# Side-chain swaps in a minibinder against a probable molybdenum cofactor guanylyltransferase

The starting design is a 77-residue minibinder that lays two helices against a probable molybdenum cofactor guanylyltransferase from Clostridium felsineum. All structures and effects on binding described here are a prediction model's plausible estimates, and none has been measured.

Target sequence: MKYFGTAVILAGGKSSRMGFDKQFMEIQNNVIVDFLYEILKKEFNDVLVITNKPYKYSNPPFRIKTDELPSMGPLSGIHSALKSSQSEYAYFIACDMPNVSLPYIRFMKKKLLEKKSNACITKTNKGIEPFNAFYNISIINTIENLLKGNKKSMLSLVDSIDTFYVEEYEARAYSNNLEMFTNINTKAELYRFLNTKGKTL

Starting design: NKIEELEEAHEQKIFRFAKLLFKIYDIVEEELKKSGMSKEEREKILKILAKIIDKAFRAFLKLQEKELEEEKKKVKQ

The predicted pose of the binder on its target:
């Protein structure tokens, strides 16, 4: 099994937010998943989307896996993806963080080749960024034990494994304003993202 | 390099098309509110529009992939 090959898009949708309707959010999520796929396929031979709504995707160019335990929070989605991974390390990205940096992904790969940790996660002054990170399939049993103990948080997982932390100043070398960790939560943020990408160079 | 420039140009087209589709959604939603339709009927129409937008975006992506591959062939020859 290769060290790297699988990238995972976590497509859990937010069902409500102020000033945003359900139909718009579903279009946004689908569009962002397609954007992420187009970027990630340049770096990964296997792109996997984790979703609770697989019927929304007709003849997709990526693999789809259903989150087996959707009420168990984000750890369940990560567990489902790692069980289906085609590589020892899988890259994870939330579908509300579309500013993916391929150079940063390559930097994290390099660190994992040197350190061989269970995970590579960015640590900023605001906390950890667990939804733009690498995780090793070796943590599957740890996730299962956490879920049996009704521990659902990403912090519980990160504290239970050998995590390599990228420091904020290192991450800023690849994203000055840490845009790669910015969530899109509003229509204004979405349009800002689309305008930036449509105007580059 | 020329391949990266082609890829970037096609990516920009995809983002501009996505923006247009979101603008169309917003315009339709605004016009439905002005029409005096009930919230329930507006949501019914917007569900249909969302399906159309998803299909249009997917069709556009497939078209762009074919055009990019054809342009890459010309550069490599």
């Amino acid at each position: 099994m290769k060290y790297f090959g699988t990238a995972v898009i976590l497509a859990g949708g937010k069902s409500s937010r102020m000033g945003f309707d359900k139909q718009f959010m579903e279009i946004q999520n689908n569009v962002i998943v397609d954007f992420l796929y187009e970027i990630l396929k340049k770096e990964f031979n296997d792109v996997l989307v984790i979703t609770n709504k697989p019927y929304k995707y007709s003849n997709p160019p990526f693999r789809i896996k259903t989150d087996e335990l959707p009420s168990m929070g984000p750890l369940s989605g990560i567990h489902s993806a790692l069980k289906s991974s085609q590589s020892e390390y899988a890259y994870f990205i939330a579908c509300d963080m579309p500013n993916v940096s391929l150079p940063y992904i390559r930097f994290m790969k390099k660190k994992l080749l040197e350190k061989k940790s269970n995970a590579c996660i960015t640590k900023t002054n605001k906390g950890i960024e667990p939804f733009n990170a690498f995780y090793n399939i070796s943590i599957i049993n740890t996730i299962e034990n956490l879920l049996k103990g009704n521990k659902k948080s990403m912090l519980s997982l990160v504290d239970s494994i050998d995590t390599f932390y990228v420091e904020e100043y290192e991450a800023r070398a690849y994203s000055n304003n840490l845009e790669m960790f910015t969530n899109i939560n509003t229509k204004a943020e979405l349009y800002r993202f689309l305008n930036t990408k449509g105007k580059t160079l | 390099n020329k391949i990266e420039e082609l890829e970037e140009a096609h990516e920009q087209k995809i983002f501009r098309f996505a923006k247009l589709l979101f603008k169309i959604y917003d315009i339709v939603e605004e016009e439905l509110k002005k029409s005096g339709m009930s919230k329930e009927e507006r949501e019914k129409i917007l569900k249909i529009l969302a399906k159309i937008i998803d299909k249009a975006f997917r069709a556009f992506l497939k078209l762009q992939e074919k055009e990019l591959e054809e342009e890459k062939k010309k550069v490599k020859q």

The binder's first helix runs along the target's C-terminal region, with F15 against target F35, F193 and K197, and F22 among target F24, I27, Q28, V31, L190, Y191 and L194. The second helix follows the target surface from Q23 to K41, making a mixture of nonpolar contacts and salt bridges. Every swap is in the binder, and each design is built from the running best and compared with it.

## 1. F15S, Y25F and F57L

With F15S, Y25F and F57L together, predicted binding is much weaker, and the model cannot place the binder reliably. Serine removes the ring that lay against target F35 and F193, phenylalanine lacks the hydroxyl available to bond with target D21, and leucine shrinks the group facing target V31, D34 and F35. Any of these could contribute.

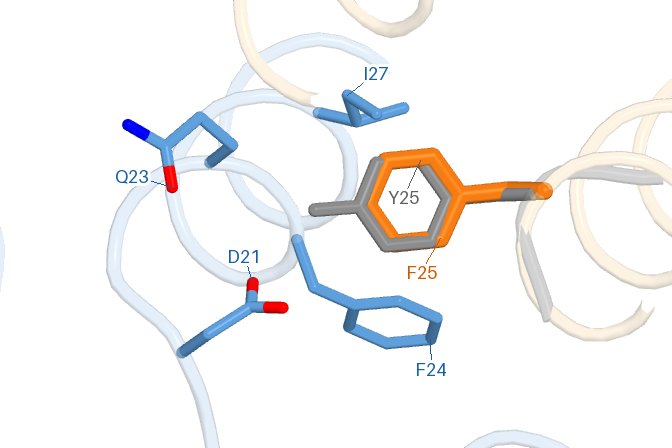
Y25F, overlaid on the earlier pose, near target D21, Q23, F24 and I27, with the old side chain gray, the new one orange and target residues blue. Only one of the repeated predictions is pictured each time, with dashes for its possible hydrogen bonds; the text goes by what most predictions agree on, which may be fewer bonds.

## 2. F57L

F57L alone underperforms in silico. The phenylalanine in the second helix reaches target V31, D34 and F35, whereas leucine reaches only V31. Binder Y25 gains a hydrogen bond to the backbone of target F24, but this does not compensate. The position appears to need the breadth of a ring as well as hydrophobicity.

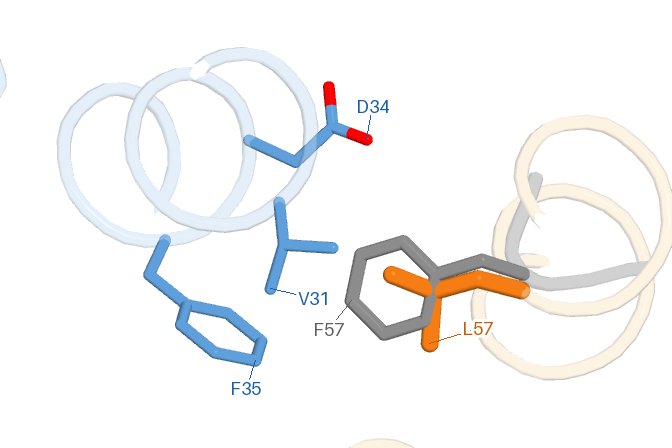
F57L beside target V31, D34 and F35.

## 3. R16H, F22Q and Y25F

The swaps R16H, F22Q and Y25F greatly weaken predicted binding and leave no dependable pose. Binder R16 had hydrogen-bonded to the backbone of target G198, and Y25 to target D21. Putting a polar amide in the largely hydrophobic site of F22 is a plausible cause, although its effect cannot be separated from the others.

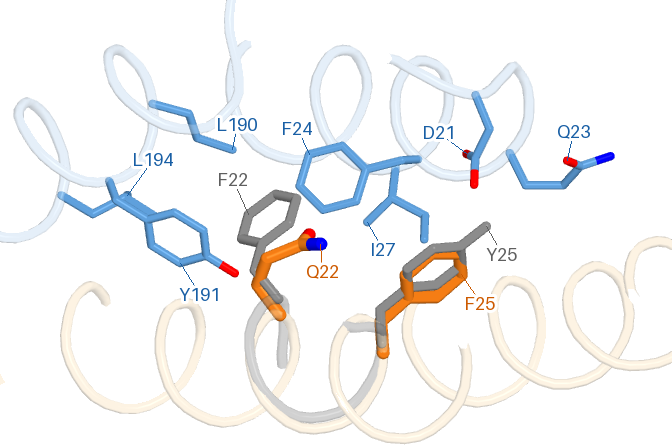
F22Q and Y25F, overlaid on the earlier pose, with target D21, Q23, F24, I27, L190, Y191 and L194.

## 4. K23N, Y25Q and L46Y

A design carrying K23N, Y25Q and L46Y underperforms badly in silico, with its position on the target uncertain. Asparagine shortens the chain that rested on target Y191, glutamine removes the ring covering target F24 and I27, and tyrosine adds bulk where L46 only grazed target D21 and Q23. Lost packing and crowding are both possible explanations.

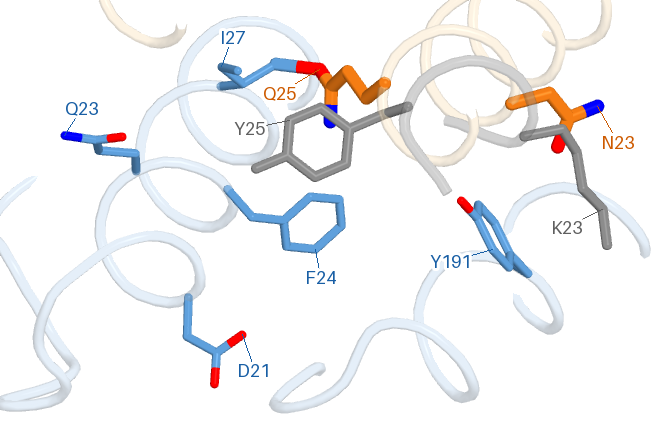
Y25Q and K23N with target D21, Q23, F24, I27 and Y191.

## 5. I53L

Predicted binding is weaker after I53L. The isoleucine sits against target I27, which the leucine scarcely reaches. Since the two are isomers, shape is the likely explanation: branching close to the backbone seems to put carbon where this contact needs it.

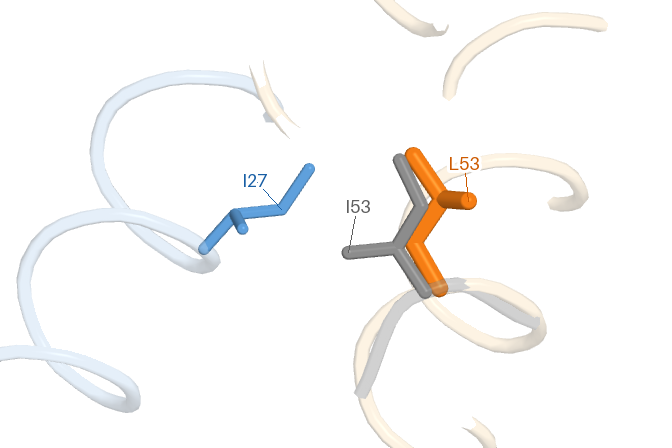
I53L next to target I27.

## 6. F15N, Y25D and E65R

Combining F15N, Y25D and E65R gives far weaker predicted binding and no settled arrangement of the complex. Rings that met target F35 and F24 give way to short polar groups, and the new aspartate may be repelled by target D21. Arginine at 65 could pair with target E38 but forfeits the salt bridge to target K41. The individual costs remain unknown.

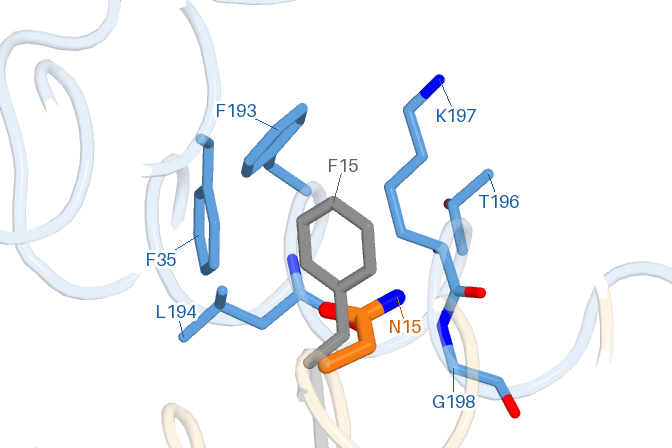
F15N, overlaid on the earlier pose, among target F35, F193, L194, T196, K197 and G198.

## 7. F15K

F15K outperforms the starting design in silico by a wide margin and becomes the running best. Like the phenylalanine, the lysine lies against target F35 and F193. It trades contact with target K197 for L194 and adds hydrogen bonds to the backbone of target F193 and T196. These lie around the end of a helix, where exposed carbonyls tend to welcome a positive group, so lysine probably succeeds by combining a nonpolar stem with a charged tip.

Nearby contacts shift too. Binder E7, E11 and Q12 gain contacts with target L201, T200 and K197, respectively, while the hydrogen bonds from binder R16 to target G198 and from the binder F22 backbone to target Y191 disappear.

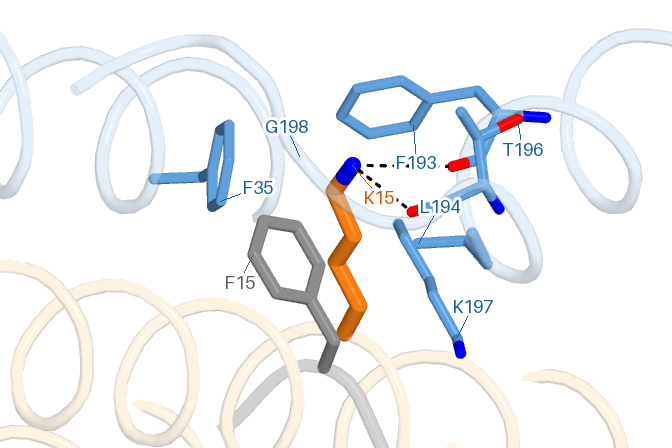
F15K among target F35, F193, L194, T196, K197 and G198.

## 8. E11Q

E11Q leaves predicted binding essentially unchanged, and the running best stands. Glutamine keeps the hydrogen bond to target T200 but loses the glutamate's packing against T200 and target F35. A negative charge therefore seems unnecessary here.

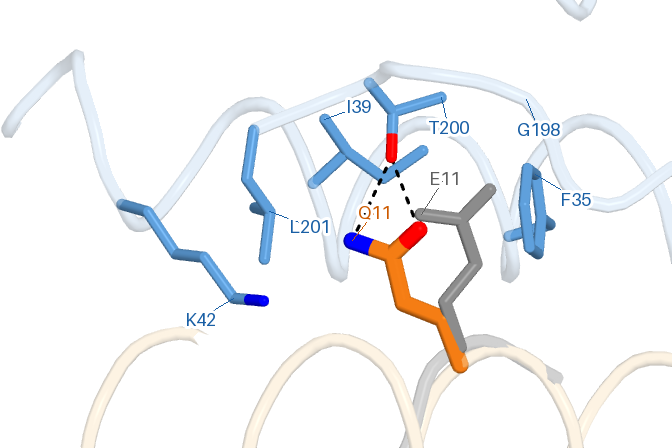
E11Q with target F35, I39, K42, G198, T200 and L201.

## 9. K19E, Y25L and I53N

Predicted binding falls steeply with K19E, Y25L and I53N. Glutamate at 19 still meets target Y191 and N195 but no longer L194. Leucine at 25 touches only target Q28, giving up the tyrosine's contacts with target D21, Q23, F24 and I27, and asparagine at 53 makes no lasting contact. Uncovering target I27 from both helices may account for part of the loss.

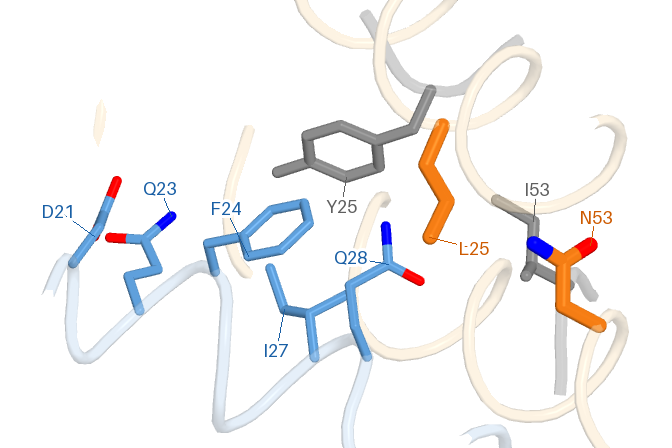
Y25L and I53N with target D21, Q23, F24, I27 and Q28.

## 10. K15E

The charge reversal K15E strongly underperforms in silico. Glutamate leaves target F35 and F193 for K197, stays against L194, and bonds to the backbone of G198 instead of F193 and T196. Binder E11 also lets go of target F35 and T200, forming a salt bridge with target K42. A carboxylate cannot donate hydrogen bonds to carbonyls, so the result supports the idea that position 15 benefits from a long, positive donor.

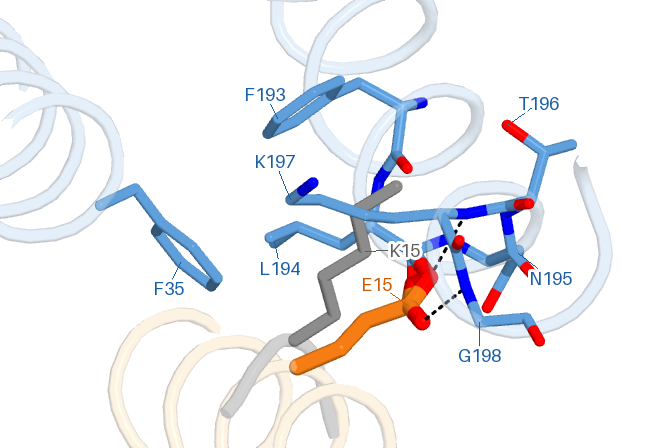
K15E among target F35, F193, L194, N195, T196, K197 and G198.

## 11. L46N

L46N performs on a par with the running best in silico and is not kept. Asparagine settles against target Q23, which leucine only brushed. Elsewhere, binder D26 loses its hydrogen bond to target Y191, while binder E29 moves away from the like charge of target D21. These changes may offset each other, or may all matter little.

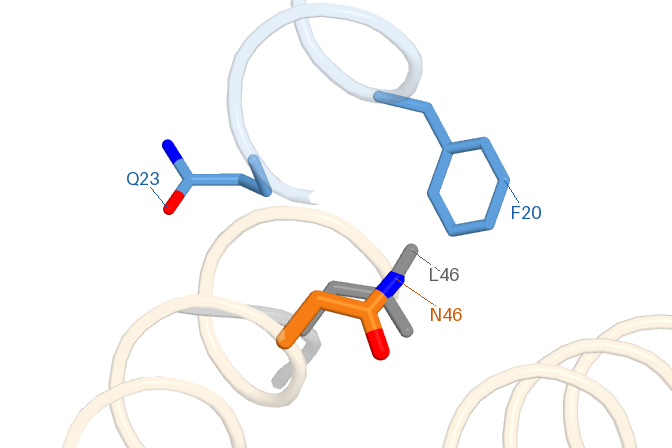
L46N near target F20 and Q23.

## 12. K23M

Predicted binding holds steady with K23M, so the lysine stays. Both side chains rest on target Y191, and binder K19 gains some packing against target N195. This contact apparently relies on a long flexible chain more than on charge.

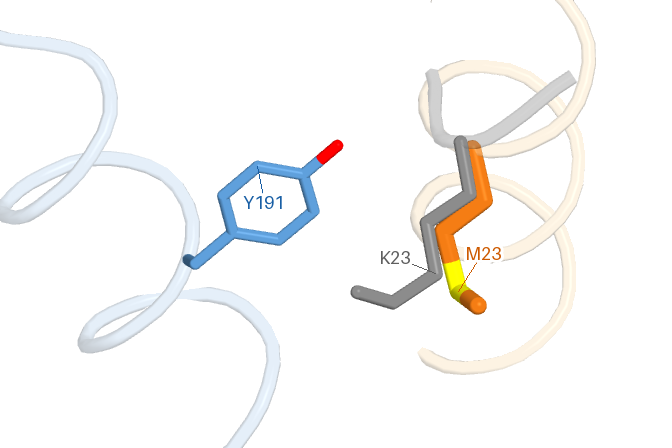
K23M against target Y191.

## 13. E11H, K15Y and E65H

Together, E11H, K15Y and E65H underperform in silico. Tyrosine at 15 covers target F35, F193, L194 and K197 but lacks the lysine's backbone hydrogen bonds. Histidine at 11 loses the bond to target T200, and histidine at 65 barely reaches target K41, the former salt-bridge partner. The result fits a preference for lysine over a ring at 15, without isolating it.

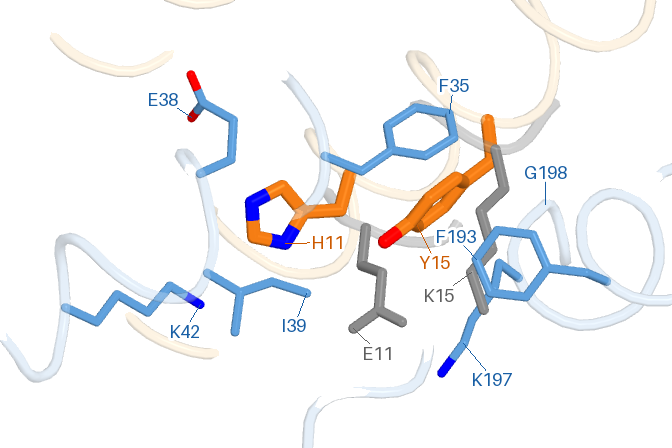
K15Y and E11H with target F35, E38, I39, K42, F193, K197 and G198.

## 14. I14L, R58A and E65L

After I14L, R58A and E65L, predicted binding is far weaker and the binder has no well-defined position. The swaps reshape the contact with target F35 and remove the groups that formed salt bridges to target D34 and K41. Replacing charged partners with nonpolar ones probably suits this charged surface poorly, though no single swap can be blamed.

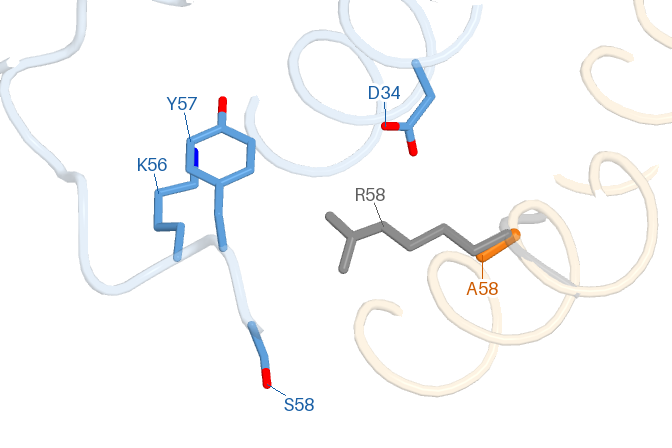
R58A, overlaid on the earlier pose, near target D34, K56, Y57 and S58.

## 15. E11T, K19L and L61A

The combination of E11T, K19L and L61A yields weaker predicted binding. Threonine touches target F35 and I39 and bonds to target K42 instead of T200. Leucine at 19 lies against target Y191, L194 and N195 but cannot keep the hydrogen bond to N195, and alanine at 61 still meets target E38. Much of the packing survives, so the altered hydrogen bonds may be responsible.

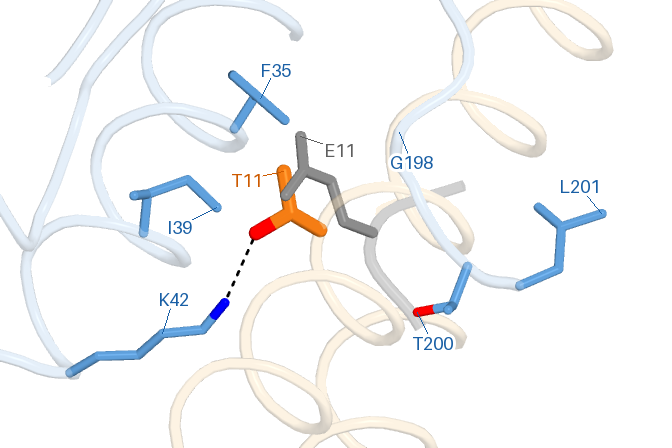
E11T with target F35, I39, K42, G198, T200 and L201.

## 16. H10F, A50S and E65N

With H10F, A50S and E65N, predicted binding is stronger, and all three swaps enter the running best. Phenylalanine at 10 lies against target E38, which histidine hardly touched. Serine at 50 only skims target Q23 and I27, where alanine sat firmly on I27. Glutamate at 65 had paired with target K41 at the price of lying near the like charge of E38, whereas asparagine hydrogen-bonds to both. A neutral amide plausibly suits these opposite charges, but the gain belongs to the swaps as a set.

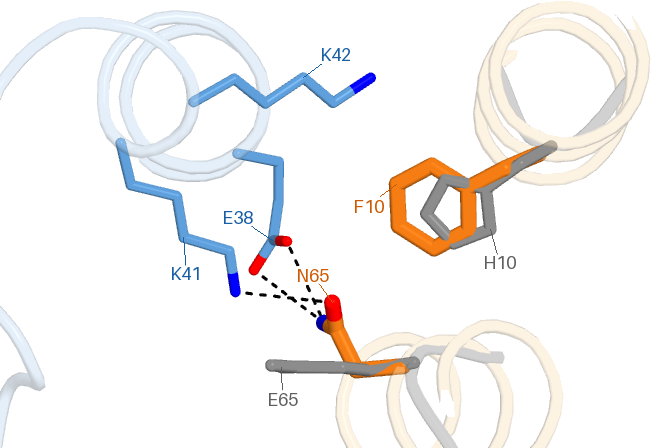
E65N and H10F with target E38, K41 and K42.

## The final design and what the target favors

The best design overall is design 16, which carries H10F, F15K, A50S and E65N. It far outperforms the starting design in silico, and its interface is modelled with confidence.

Final design: NKIEELEEAFEQKIKRFAKLLFKIYDIVEEELKKSGMSKEEREKILKILSKIIDKAFRAFLKLQNKELEEEKKKVKQ

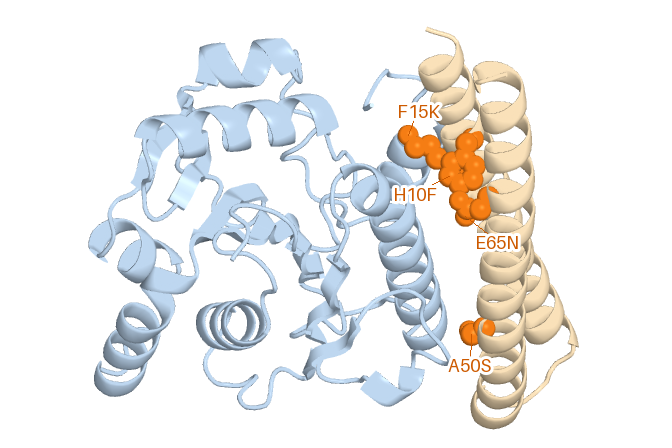
The final complex, with the target pale blue, the binder pale orange and the side chains that differ from the start as orange spheres.

The predictions most clearly favor lysine at binder position 15, where it can lie along target F35, F193 and L194 and bond to the backbone near T196. They also favor an aromatic ring at 57 against target V31 and D34, and isoleucine at 53 against target I27. Binder F22 and Y25 cover the hydrophobic patch around target F24 and I27, and every design that alters them has much weaker predicted binding, though always with other swaps present.

Around this core, the predictions are consistent with keeping polar partners: binder K19 for target N195, R58 for target D34, and glutamate or glutamine at 11 for target T200. Asparagine at 65 and phenylalanine at 10 suit the region around target E38, on the evidence of a shared gain. Positions 23 and 46 tolerate methionine and asparagine, respectively. The predictions argue most directly against glutamate at 15 and leucine at 53 or 57, and more tentatively against removing the rings at 22 and 25 or placing nonpolar groups opposite target D34 and K41 in place of the binder's salt bridges.